Student: How does a binder grip a site where greasy side chains lie among charged ones? The target is an acylphosphatase from Acidobacteriota, and the binder is a nanobody, both numbered sequentially.

Target: MHVSRRYVISGRVQGVGFRYFTQDAAVREDVCGWVRNMADGRVEVEAEGETEAVQRFEIRVRCGPPGARVDGVETTDRGVGVVSDPTPAPRRRNTGFAIR

Starting nanobody: QVQLVESGGGLVQAGDSLRLSCAASGRTSSIFAMAWFRQAPGKEREFVAAIIWLVDLTYYADSVRGRFTISKDNAKNTVNLRMNSLKSEDTAIYYCAALSSQRIPGIRDPEKYDYWGQGTQVTVSS

Tutor: It has to cover nonpolar surface without stranding charges away from water. Initially, the binder's F32, V52's predecessor I52, L54, V55 and L57 gather around a target helix bearing R56, I59, R60 and C63, while its Y59 and I104 reach the loop beyond. All structures and outcomes here are likely but unverified predictions, not measurements.

Student: Each round alters the parent, the best binder so far. What effect do I52V and I104L have?

Tutor: Favourable: predicted binding improves, making this the parent. The smaller V52 still touches the target's C63, while L104 trades C63 for D71 and keeps V70. Leucine may fit that edge better, but neither substitution is isolated.

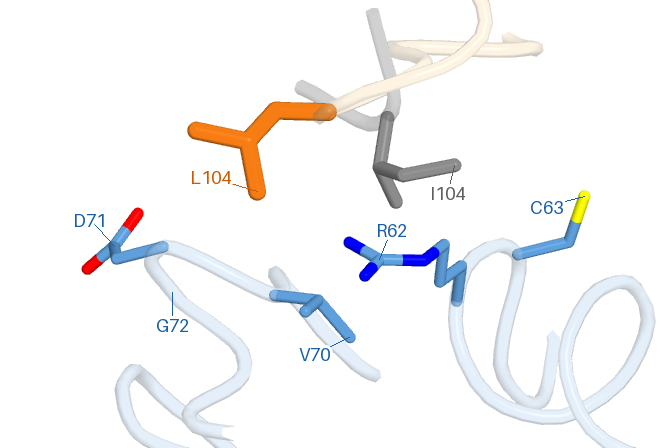
I104L near the target's C63, V70 and D71, with the old side chain gray, the new one orange and target residues blue. Each close-up shows one of several predicted models, with close polar atoms joined by dashes; the text counts only contacts that most of the models share.

Student: Is binding gained or reduced with F32L and Y59R?

Tutor: Reduced, by prediction, so the parent stays. R59 preserves tyrosine's hydrogen bond to the target's G64 backbone and its contact with P66. L32 loses the target's I59 and C63, suggesting that leucine cannot span what the ring covers.

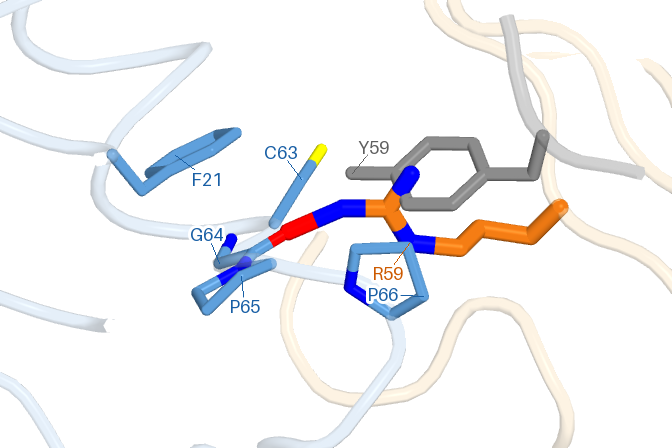
Y59R near the target's C63, G64 and P66.

Student: How would you describe the impact of L104I and K112Q?

Tutor: Negative, the predictions say, and both are dropped. Position 112 makes no lasting contact either way. Restoring isoleucine at 104 now loses the target's V70 and D71, so side-chain branching may matter even at equal size.

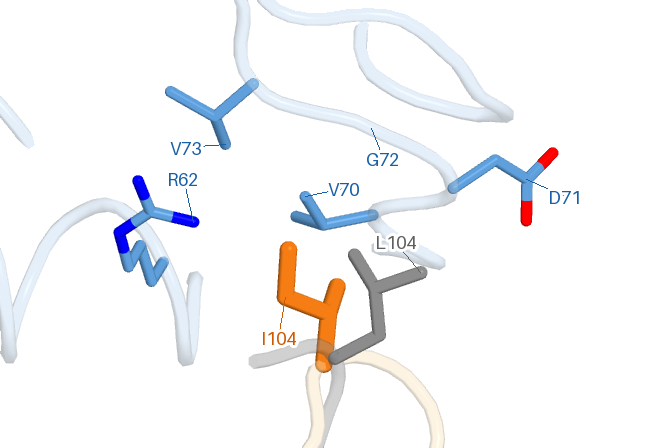
L104I near the target's V70 and D71.

Student: Would F32M and V55I be an upgrade?

Tutor: No, a large predicted downgrade, so neither is kept. The variant has no reliable placement on the target. In the parent, F32 covers the target's I59 and C63, and V55 nestles against R56, I59 and R60. Losing the ring or crowding that niche could be responsible.

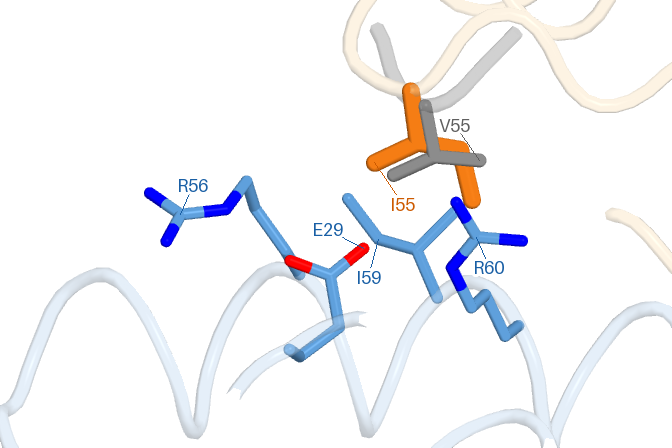
V55I near the target's R56, I59 and R60.

Student: Do Y59L and L104Y raise, lower or preserve binding?

Tutor: They lower predicted binding sharply and are discarded. With the binding mode uncertain, I can only infer why: the binder gives up the tyrosine that bonds to the target's G64, and puts a bulky ring where leucine meets V70 and D71.

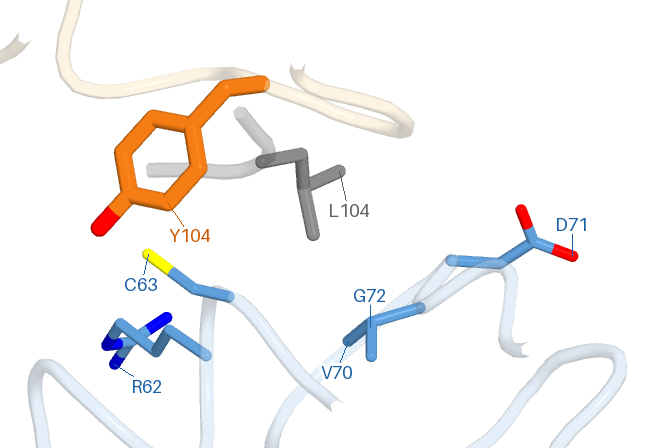
L104Y, laid onto the earlier design's pose, near the target's V70 and D71.

Student: Characterise the effect of L57D and L104R.

Tutor: Very unfavourable in the model, with no convincing complex, so the parent stands. L57 normally lies against the target's F21 and C63, where burying aspartate should be costly. Arginine replaces the leucine beside the target's V70 and D71, but this pair cannot reveal its separate effect.

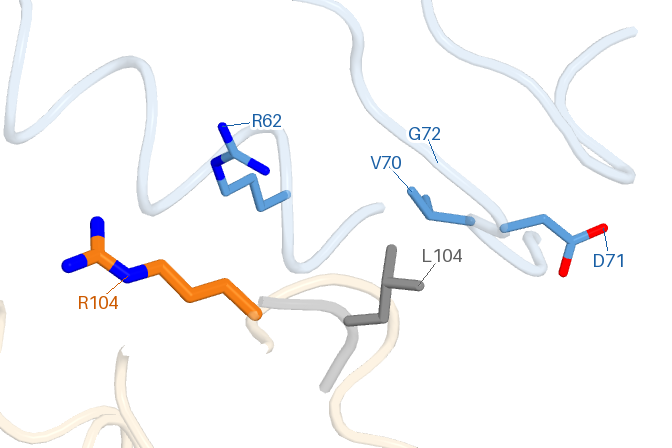
L104R near the target's V70 and D71.

Student: With W53L and L54E, is binding gained or reduced?

Tutor: Gained, in the prediction, and both enter the parent. The contacts don't explain it: position 53 has no stable contact before or after, and E54 touches the target's I59 as leucine does. Glutamate might suit the arginine-rich helix, though no salt bridge appears.

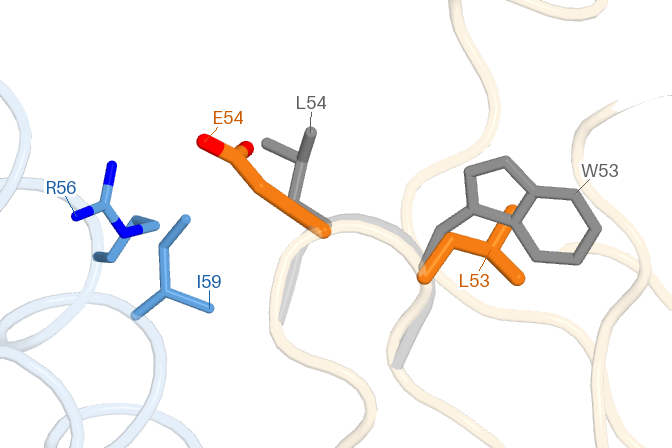
L54E and W53L near the target's R56 and I59.

Student: What is the impact of V55I and P105N?

Tutor: Strongly negative, as modelled; both are dropped, and the docking is uncertain. The parent's V55 fits against the helix and makes a backbone hydrogen bond to the target's R60, which extra bulk might disturb. P105 only grazes the target's R62 and C63, but may stiffen its own loop.

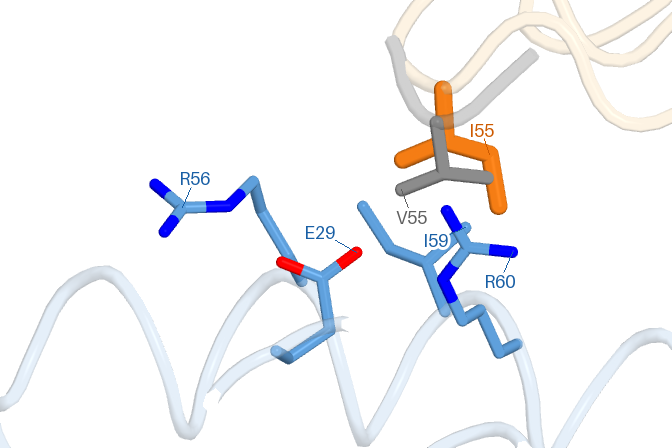
V55I near the target's R56, I59 and R60.

Student: Suppose someone swapped in Y59F and L104F. An upgrade?

Tutor: No, a steep computed downgrade, leaving the parent unchanged. Lacking the hydroxyl, F59 loses the hydrogen bonds to the target's C63 and G64 backbone, and leaves P66 for C63. F104 adds the target's G72 to D71. The binder's L57, P105 and R108 gain contacts while V52 loses one, so extra packing apparently cannot compensate.

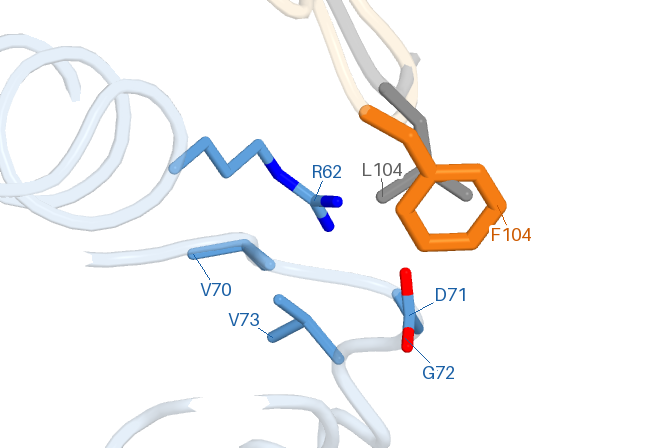
L104F near the target's D71 and G72.

Student: Do L57M and Q102W raise, lower or preserve binding?

Tutor: They greatly lower it in the model, and neither stays. M57 keeps the target's F21 and C63 and adds R60. W102 rests against the target's R62, but Q102's backbone hydrogen bond to it is gone, and the binder's Y59 leaves P66. Tryptophan's bulk may shift the loops.

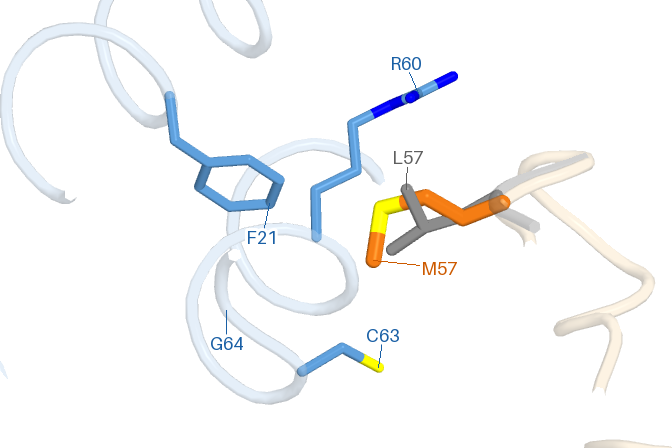
L57M near the target's F21, R60 and C63.

Student: What effect do V55L and R103L have?

Tutor: Predicted binding suffers badly, with no dependable arrangement, so the parent is retained. R103 only brushes the target's R62, whereas V55 is closely engaged with R56, I59 and R60. I suspect crowding at 55, though R103L may contribute.

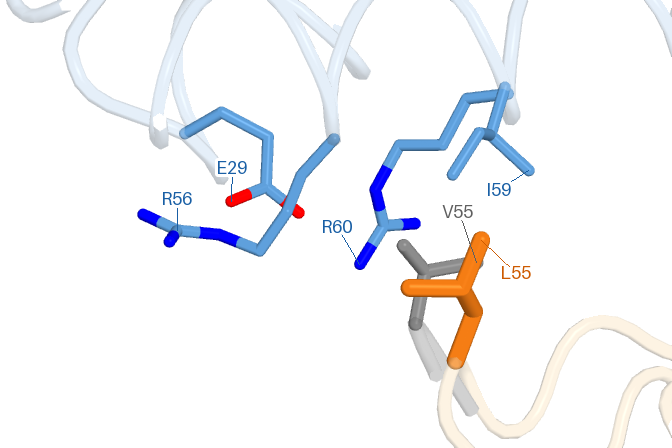
V55L near the target's R56, I59 and R60.

Student: Is binding gained or reduced with V52Y and Y59N?

Tutor: Much reduced, by prediction, and both are discarded. No trustworthy complex emerges. Tyrosine may be too large where V52 meets the target's C63, and asparagine too short to reach the C63 and G64 backbone.

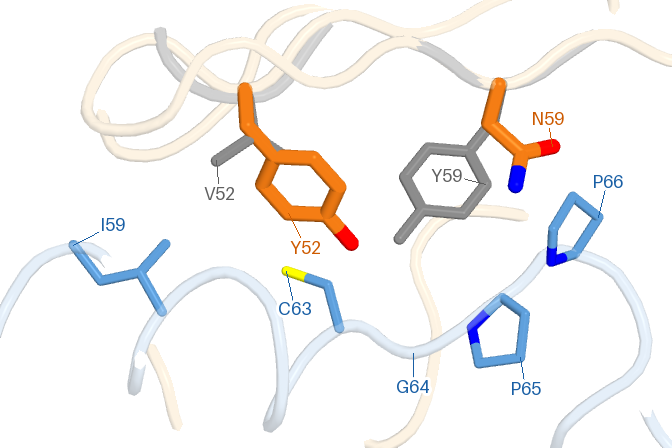
Y59N and V52Y, laid onto the earlier design's pose, near the target's C63, G64 and P66.

Student: How would you describe the impact of F32L and E54G?

Tutor: Negative, in the model, so the parent holds. L32 again loses the target's I59 and C63. G54 also gives up I59 and merely skims R56. The binder's L57 picks up R60, but uncovering that hydrophobic patch probably costs more.

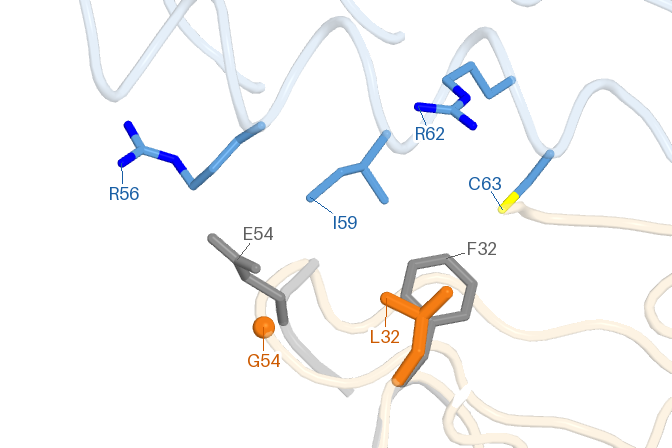
F32L and E54G near the target's R56, I59 and C63.

Student: Would E54L and V55I be an upgrade?

Tutor: No, a major predicted downgrade with no settled pose; neither is kept. Leucine at 54 contacts the target's I59 in earlier designs, so suspicion falls on I55. Every enlargement of V55 so far fares badly, although always alongside another substitution.

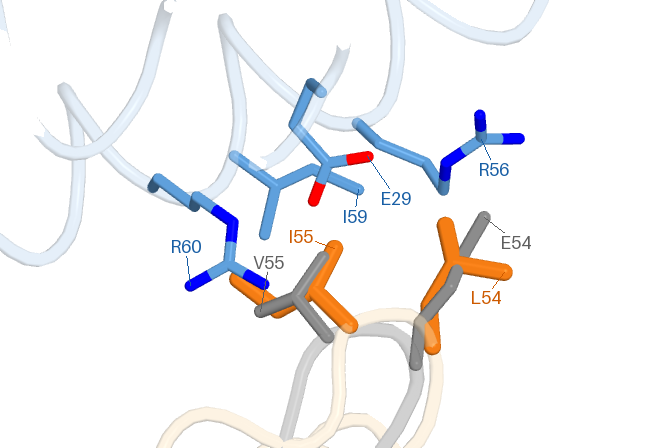
V55I and E54L near the target's R56, I59 and R60.

Student: Do L104R and R108I raise, lower or preserve binding?

Tutor: They raise predicted binding, giving a new parent. R104 keeps contact with the target's D71 and adds a salt bridge. I108 settles onto the target's P66, which arginine only grazes, and the binder's L57 gains R60. Both chemistries suit their partners, so credit can't be divided. This also points to L57D as the trouble in the earlier L104R pair.

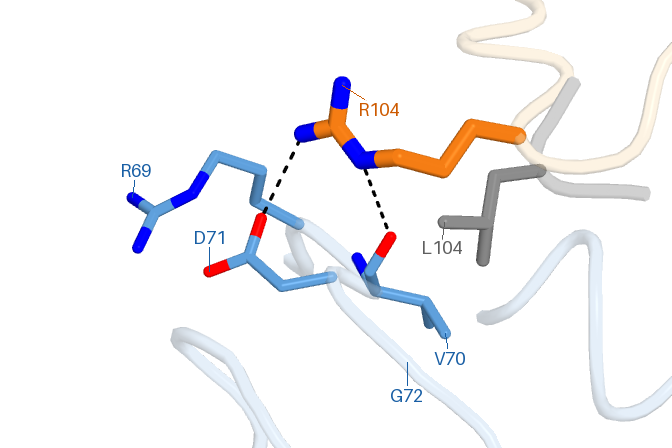
L104R near the target's V70 and D71.

Student: Characterise the effect of P105G and I108R.

Tutor: Unfavourable: modelled binding suffers, and both are dropped. G105 loses the target's C63, and R108 hardly reaches P66. The R104 salt bridge also disappears, as do the binder's I107 contact with C63 and L57 contact with R60. A looser CDR3 could explain such widespread losses.

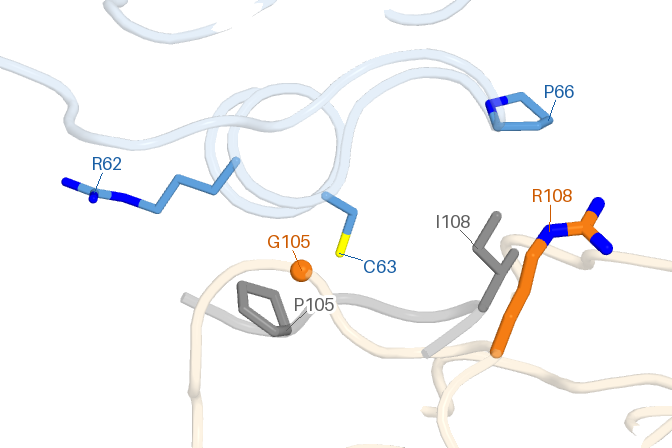
P105G and I108R near the target's R62, C63 and P66.

Student: Which design is best overall?

Tutor: The one carrying I52V, W53L, L54E, I104R and R108I. It is predicted to bind far better than the start, with moderate confidence in its interface.

Final nanobody: QVQLVESGGGLVQAGDSLRLSCAASGRTSSIFAMAWFRQAPGKEREFVAAIVLEVDLTYYADSVRGRFTISKDNAKNTVNLRMNSLKSEDTAIYYCAALSSQRRPGIIDPEKYDYWGQGTQVTVSS

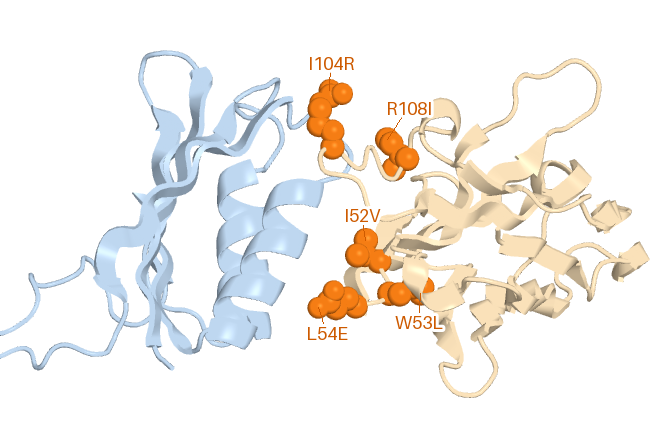
The whole final complex, with the target pale blue, the binder pale orange and side chains differing from the start as orange spheres.

Student: So what does this target want from a binder?

Tutor: The predictions favor nonpolar cover over the target's F21, I59 and C63: an aromatic F32, compact V52 and V55, and L57, supported by P105 and I107. At the edges, they favor E54 against the target's I59, a hydrogen-bond donor such as Y59 reaching the G64 backbone, I108 on P66 and R104 pairing with D71. Because substitutions come in pairs, the cautions are inferences: avoid enlarging binder positions 52 or 55, charging 57, removing the ring at 32 or the long donor at 59, putting aromatics at 102 or 104, or replacing P105.